# A nanobody against a Ktedonobacteria monooxygenase

The surface this nanobody covers has three parts: a helical stretch bearing two glutamates, the largely nonpolar strands beside it, and a loop near the N-terminus. It belongs to an antibiotic biosynthesis monooxygenase from Ktedonobacteria. Every structure and outcome here is computed, and none comes from an experiment.

Target sequence: MMQRNDNEVTEDKVTLPPVVLINVFEVPIEKGSAFVEWWKQSSEALKKEAGFIDAKLHRSLQPGARFQFINIAHWETAESLELARTKNQEVLQSLTPGRGTPALYEITAQY

Starting nanobody: QVQLQESGGGLVQAGGSLRLSCAASGNNFYLFGYGWYRQAPGKEREFVAAIFARGITKYADSVKGRFTISRDNAKNTVYLQMNSLKPEDTAVYYCASILLGYWGQGTQVTVSS

Predicted structure:
Amino acid sequence: MMQRNDNEVTEDKVTLPPVVLINVFEVPIEKGSAFVEWWKQSSEALKKEAGFIDAKLHRSLQPGARFQFINIAHWETAESLELARTKNQEVLQSLTPGRGTPALYEITAQY
Amino acid sequence: QVQLQESGGGLVQAGGSLRLSCAASGNNFYLFGYGWYRQAPGKEREFVAAIFARGITKYADSVKGRFTISRDNAKNTVYLQMNSLKPEDTAVYYCASILLGYWGQGTQVTVSS
Repeated sequence: MMQRNDNEVTEDKVTLPPVVLINVFEVPIEKGSAFVEWWKQSSEALKKEAGFIDAKLHRSLQPGARFQFINIAHWETAESLELARTKNQEVLQSLTPGRGTPALYEITAQY
Repeated sequence: QVQLQESGGGLVQAGGSLRLSCAASGNNFYLFGYGWYRQAPGKEREFVAAIFARGITKYADSVKGRFTISRDNAKNTVYLQMNSLKPEDTAVYYCASILLGYWGQGTQVTVSS
């Protein structure tokens, strides 16, 4: 266990809570494979950033679903996500074969 | 929903100063970052400055050393102190959330020679 100085932990006492990014994507059925590849390339940049925890892309099992894909990603703080997206803005703004609707959540209950 | 309201714009002579304010409504202001953007007539909107939750700041090269962004979490407010103003700083200034997609209505800044 590393020894801590009280003066050095002042900024560490301001702890921001973790966030969950959920992005639902409308993707034409014929563009599903291209969308997965786009997501993989974008994730390579983001997974290297401070505060990234994980991300999982989910494909709908229902035929004709409006949201063919849903991304669920965990970040240590909203700030870490903001910094990561700002740093990687060019890659994230590259042509996507679908339309995302992102929103941020906190975990309010779990088992 | 977050609503953003800018104030503090106006007419000022070159070399002068203005302080813009952006009041944010809603909960959880302290968790998020905010920025200032500007748009001059006939030009695209451009980044000016940003401040993140823990106080990290970023500035466009054209304003470094002249503009200072700050925040007051107790008042849910972000500020842009603009010093040494130039006619090319003339624009509508918008406050925006960095990640959440909320934008203010804008406040006009006009710098005369």

Numbering runs sequentially along each chain and follows no antibody scheme. Each variant is built from and compared with the parent, the best design up to that point. All substitutions are in the binder.

## CDR1 and CDR2 on the helix

The first variant is Phe32His, in CDR1, where the phenyl ring rests on the target's Ala78. The model says this greatly weakens the interface, and it finds no reliable binding pose. Histidine keeps a ring but is smaller and more polar, so probably makes a poorer partner for alanine's methyl group.

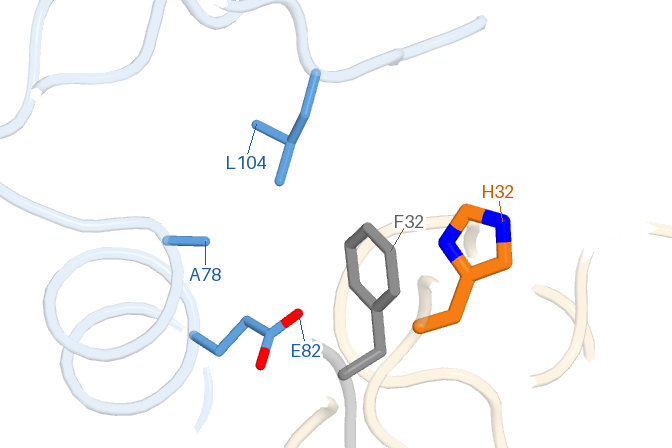
Phe32His near Ala78, Glu82 and Leu104, with the old side chain gray, the new one orange and target residues blue. The close-ups each come from a single predicted structure, whose polar contacts are dashed; the discussion ignores those that don't recur across predictions.

Next, Gly33Arg is paired with Arg54Phe. The backbone of Gly33 hydrogen-bonds to the target's Glu82. Arg54, in CDR2, lies against target Leu16 and holds Glu79 through both a salt bridge and a backbone hydrogen bond. Carrying the pair, the binder is predicted to bind far worse than the parent, with no settled pose. Crowding at 33 or the lost charge at 54 could each be responsible.

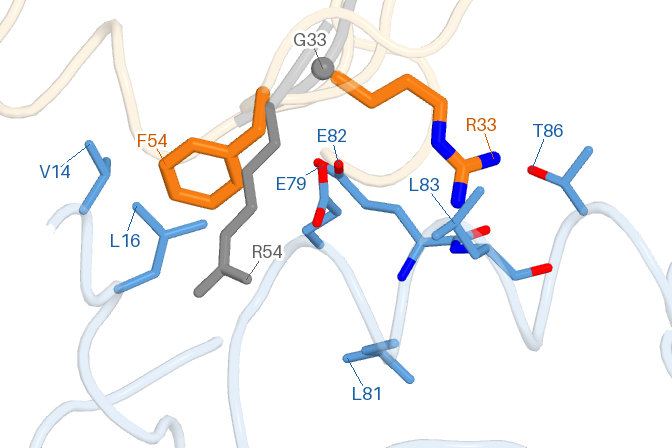
Gly33Arg and Arg54Phe overlaid on the parent's pose, near target Leu16, Glu79 and Glu82.

## CDR3 between helix and strands

Leu99Phe changes a CDR3 residue that touches the target's Leu81, Glu82, Arg85 and Leu104. In the prediction, this variant performs better than the parent, and it takes over that role. Phe99 keeps Leu81, Arg85 and Leu104, gives up Glu82, and reaches Leu21 and Pro102. The larger ring seems to fill this mostly nonpolar site more completely.

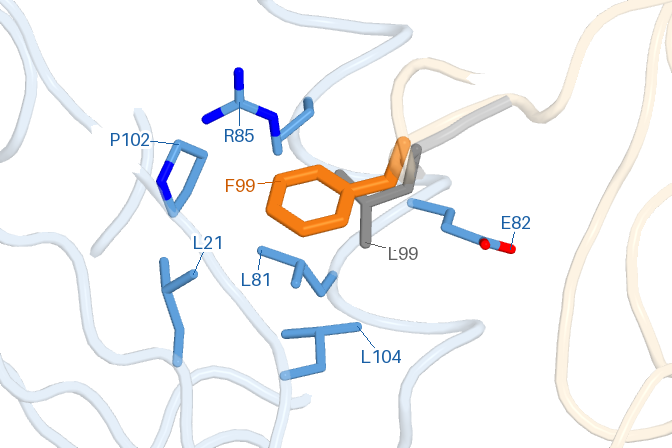
Leu99Phe among target Leu21, Leu81, Glu82, Arg85, Pro102 and Leu104.

## Around Ala78 and Glu79

Arg54Lys and Ile56Tyr come together in CDR2. In this parent, Arg54 adds a hydrogen bond to the target's Val14 backbone to its earlier contacts, while Ile56 leans on target Leu83. With both substitutions, predicted binding weakens sharply and the pose becomes uncertain. Lysine keeps the charge but may not reproduce arginine's hydrogen bonds, or tyrosine may be too bulky beside Leu83.

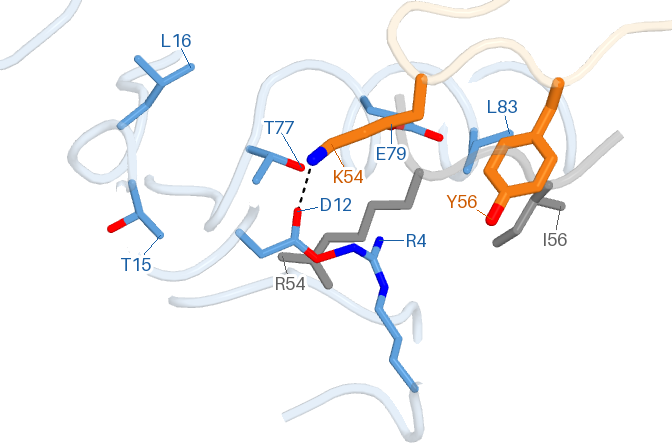
Arg54Lys and Ile56Tyr near target Leu16, Glu79 and Leu83.

Phe32Glu and Gly33Asp alter the neighbors that meet target Ala78 and Glu82, respectively. The computed outcome is a steep decline, without a dependable pose. Two new carboxylates near the target's Glu79 and Glu82 would likely be repelled, and the phenyl ring is lost too.

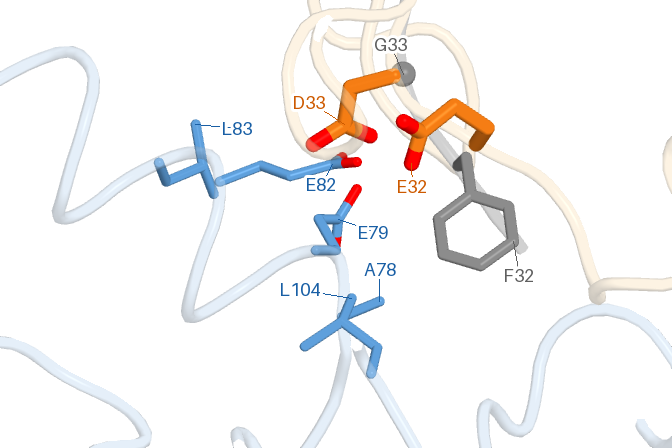
Phe32Glu and Gly33Asp overlaid on the parent's pose, near target Ala78, Glu79 and Glu82.

Phe32Val, on its own, puts a small branched side chain in place of the ring on target Ala78. According to the model, the interface is much weaker, and the binder cannot be placed with confidence. Taken with histidine, this suggests that the position needs size as well as nonpolar character.

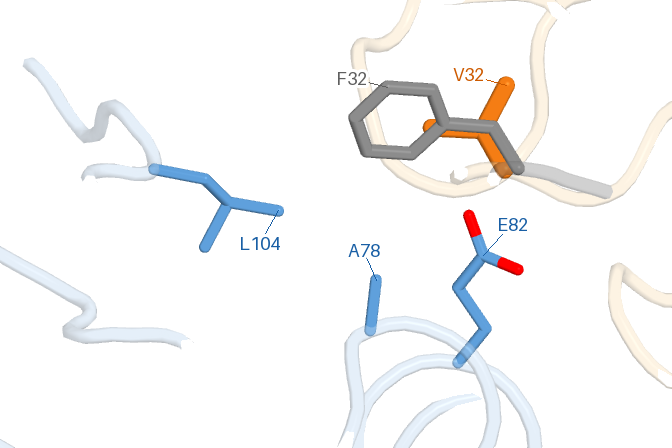
Phe32Val overlaid on the parent's pose, beside target Ala78, Glu82 and Leu104.

## The N-terminal loop and the edges of the site

Leu31Met is combined with Gly55Ala. Leu31 sits on the target's Pro17, and Gly55 only grazes Glu79. This binder is expected to bind better than the parent, and both substitutions are carried forward. Met31 stays on Pro17, Ala55 brushes target Glu11 and Glu79, and the binder's Ala53 gains a contact with Leu16. CDR2 may sit a little more snugly, but such small changes do not show which substitution helps.

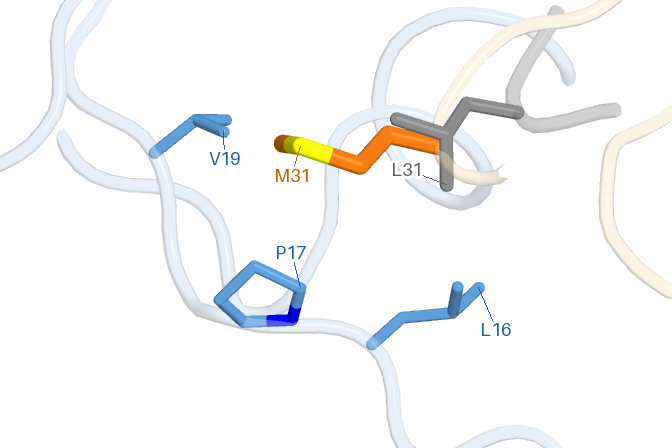
Leu31Met beside target Leu16, Pro17 and Val19.

Tyr30Lys and Leu100Tyr act on separate loops. Tyr30 covers the target's Val14, Leu16 and Pro17, while Leu100 touches Leu104. The variant outperforms the parent in the model and becomes the new parent. Lys30 only skims Val14 and Leu16, whereas Tyr100 lies on target Ala103 and hydrogen-bonds to the Leu104 backbone.

The pose also shifts. The binder's Ile98 loses target Glu82 and Phe99 loses Arg85, but framework Tyr37 now meets Gln93 and Leu95 and hydrogen-bonds to the Leu92 backbone. This added surface may explain the gain, which cannot be assigned to either substitution alone.

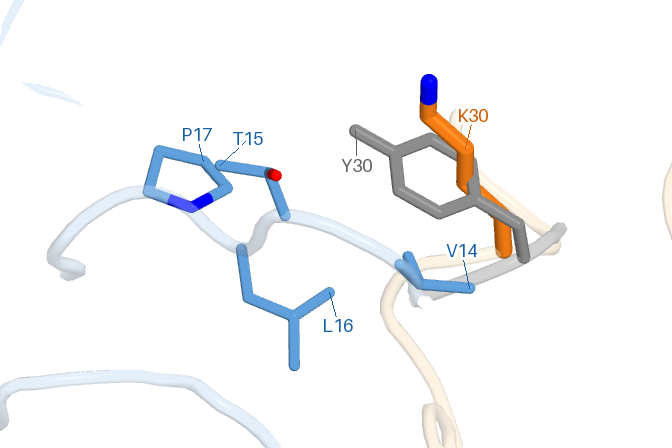
Tyr30Lys beside target Val14, Thr15, Leu16 and Pro17.

Met31Glu replaces the residue on target Pro17, and Tyr59Trp changes a CDR2 residue with no steady target contact. With these two, modelled binding falls a long way and no clear pose emerges. A carboxylate plausibly suits proline's nonpolar ring less than leucine or methionine does, though Trp59 could also disturb the nanobody itself.

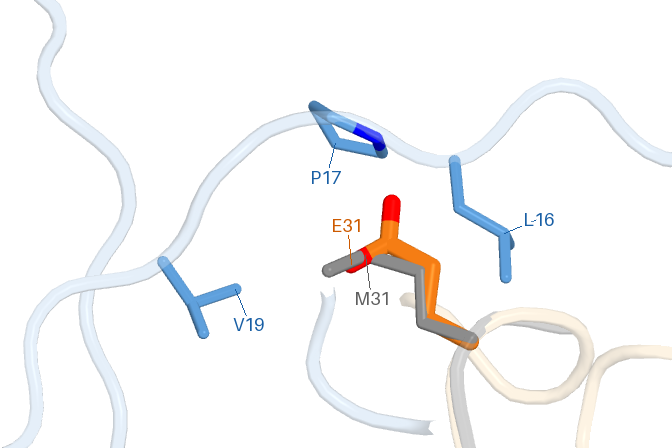
Met31Glu overlaid on the parent's pose, near target Leu16, Pro17 and Val19.

Two glycines change in Gly33Phe with Gly101Arg. The first makes the backbone bond to target Glu82, and the second, in CDR3, lightly touches Leu95. The predicted result is a large decline, with the pose unresolved. Glycine allows close approach and unusual backbone angles, and either position might depend on that.

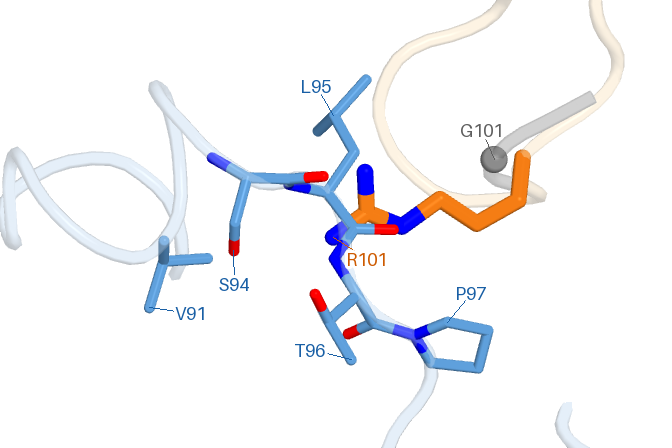
Gly101Arg overlaid on the parent's pose, near target Ser94, Leu95 and Thr96.

## CDR2 at Leu16 and Glu79

Arg54Ser is made alongside Tyr59Glu. Arg54 now lies against target Leu16 and Glu79, keeping its backbone bond but no longer the salt bridge, and Tyr59 still has no steady partner. The model reports a far weaker interface and no trustworthy pose. Serine is probably too short to replace arginine's packing, although the new charge at 59 may contribute.

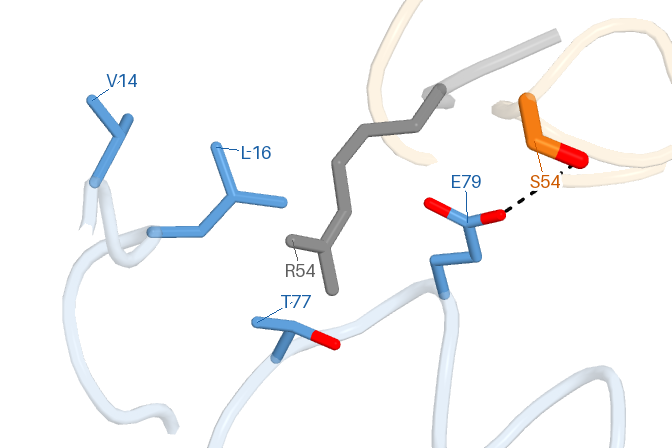
Arg54Ser near target Val14, Leu16, Thr77 and Glu79.

Ala53Ser and Ile98Val are both chemically modest. Ala53 fits against target Leu16 and Glu79, with a backbone hydrogen bond to the latter, and Ile98 contacts Leu95. The binder carrying them is predicted to bind much worse than the parent and lacks a well-defined pose. A hydroxyl in a tight spot or a shorter reach toward Leu95 might matter, but the contacts hardly explain so large a loss.

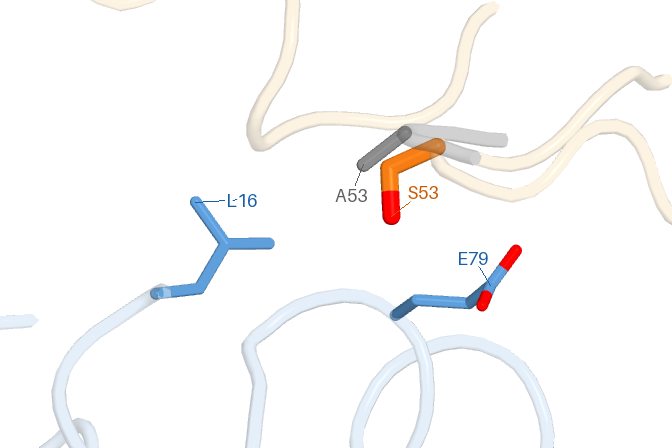
Ala53Ser beside target Leu16 and Glu79.

## The strand face and the helix beside it

Met31Leu and Phe99Leu restore two starting residues. Met31 touches target Pro17, while Phe99 by now contacts Leu21, Leu81, Glu82, Pro102, Ala103 and Leu104. The variant is computed to perform far worse than the parent, and its placement is uncertain. The lost ring is the likelier cause, given the earlier effect of Leu99Phe alone, but this pair does not isolate it.

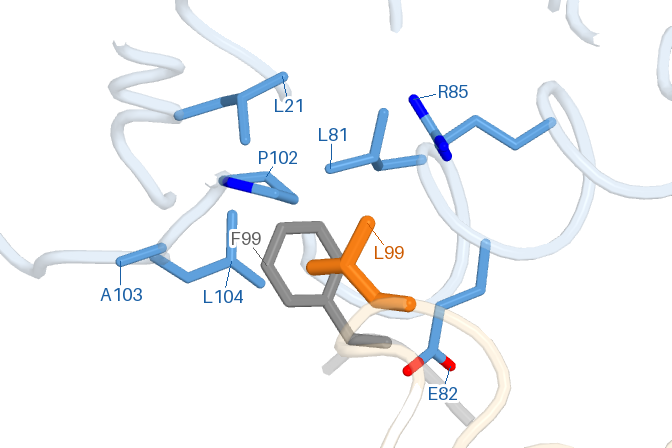
Phe99Leu among target Leu21, Leu81, Glu82, Pro102, Ala103 and Leu104.

Tyr100Trp enlarges the residue that lies on target Ala103 and bonds to the Leu104 backbone. With tryptophan, predicted binding weakens. Trp100 actually touches more of the target, packing against Leu21, Leu81, Pro102, Ala103 and Leu104 and hydrogen-bonding to Glu82. However, the bond to Leu104 goes and the pose moves. The binder's Phe52 gains target Thr86 and Phe99 regains Arg85, while Tyr37 loses Leu92, Gln93 and Leu95. A richer local fit apparently fails to repay the contacts lost elsewhere.

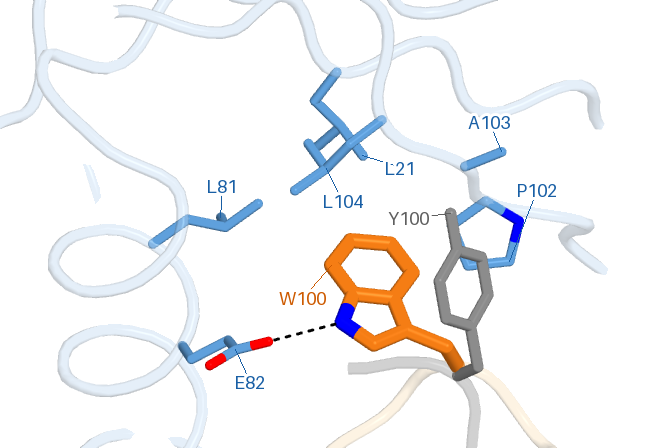
Tyr100Trp among target Leu21, Leu81, Glu82, Pro102, Ala103 and Leu104.

Ala53Arg introduces a long, positive side chain where alanine meets target Leu16 and Glu79. The modelled outcome is a severe decline, with no convincing pose. Although the charge complements Glu79, there is probably too little room where the binder's backbone comes so close.

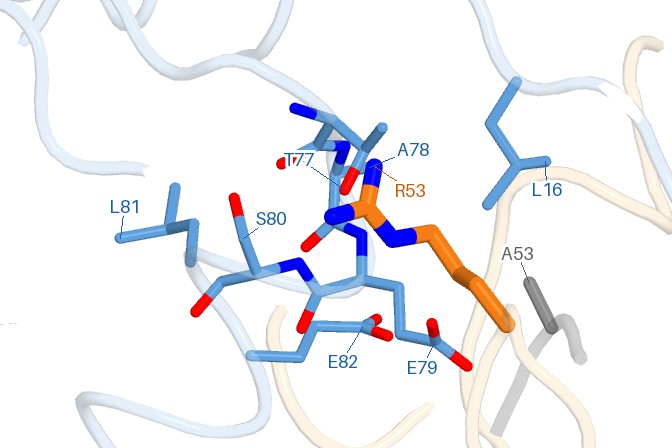
Ala53Arg overlaid on the parent's pose, near target Leu16, Ala78, Glu79 and Glu82.

Gly33Leu, at the backbone contact with target Glu82, is paired with Tyr59Phe, which removes a hydroxyl from a residue with no regular target contact. The model finds the interface greatly weakened and cannot settle on a pose. Arginine, aspartate, phenylalanine and leucine at 33 all accompany large predicted losses. This suggests little space for a side chain, though each came with a second substitution.

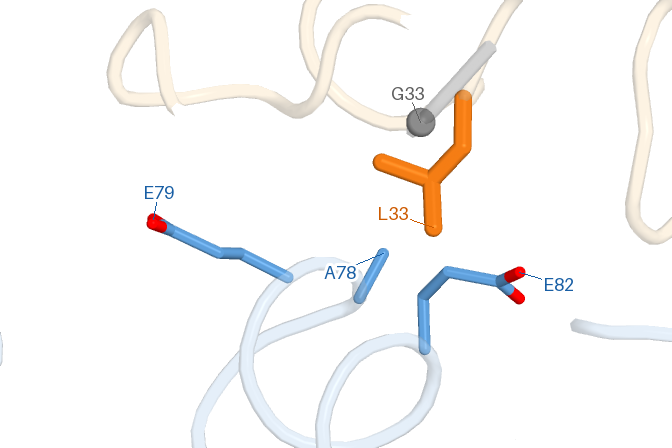
Gly33Leu near target Ala78, Glu79 and Glu82.

## What this target asks of a binder

The best design carries Tyr30Lys, Leu31Met, Gly55Ala, Leu99Phe and Leu100Tyr. It is predicted to bind far better than the starting nanobody, with moderate confidence in the modelled interface.

Final nanobody: QVQLQESGGGLVQAGGSLRLSCAASGNNFKMFGYGWYRQAPGKEREFVAAIFARAITKYADSVKGRFTISRDNAKNTVYLQMNSLKPEDTAVYYCASIFYGYWGQGTQVTVSS

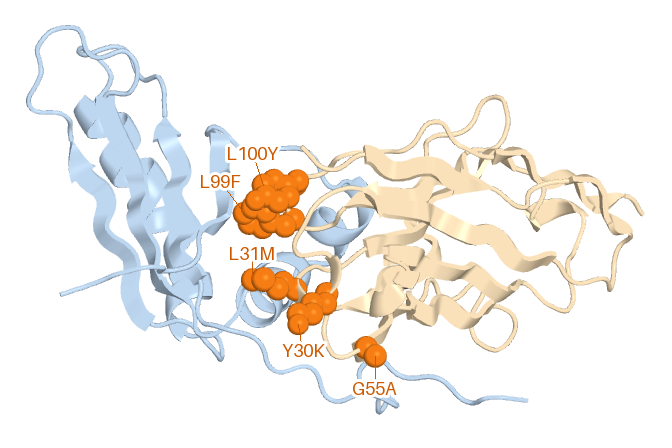
The final complex, with the target pale blue, the binder pale orange and side chains that differ from the start shown as orange spheres.

On the helix, the predictions favor close approach, with the backbones of binder Gly33, Ala53 and Arg54 hydrogen-bonding to target Glu82 and Glu79. They favor phenylalanine at 32 over Ala78 and a small residue at 53. Keeping Gly33 and Arg54 also looks prudent, though that evidence comes only from paired substitutions. The binder's Phe52 and Ile56 cover target Leu83, and a nonpolar residue at 31 appears to suit Pro17.

On the strands, they favor phenylalanine at 99, among target Leu21, Leu81, Pro102 and Leu104, and tyrosine over tryptophan at 100. The preferred pose also brings framework Tyr37, Phe47 and Trp103 onto the target's Leu92, Gln93 and Leu95.

The predictions argue against shrinking the rings at 32 and 99, crowding the backbone contacts with the glutamates, placing acidic residues at 31 to 33, and adding local contacts at the cost of the wider interface.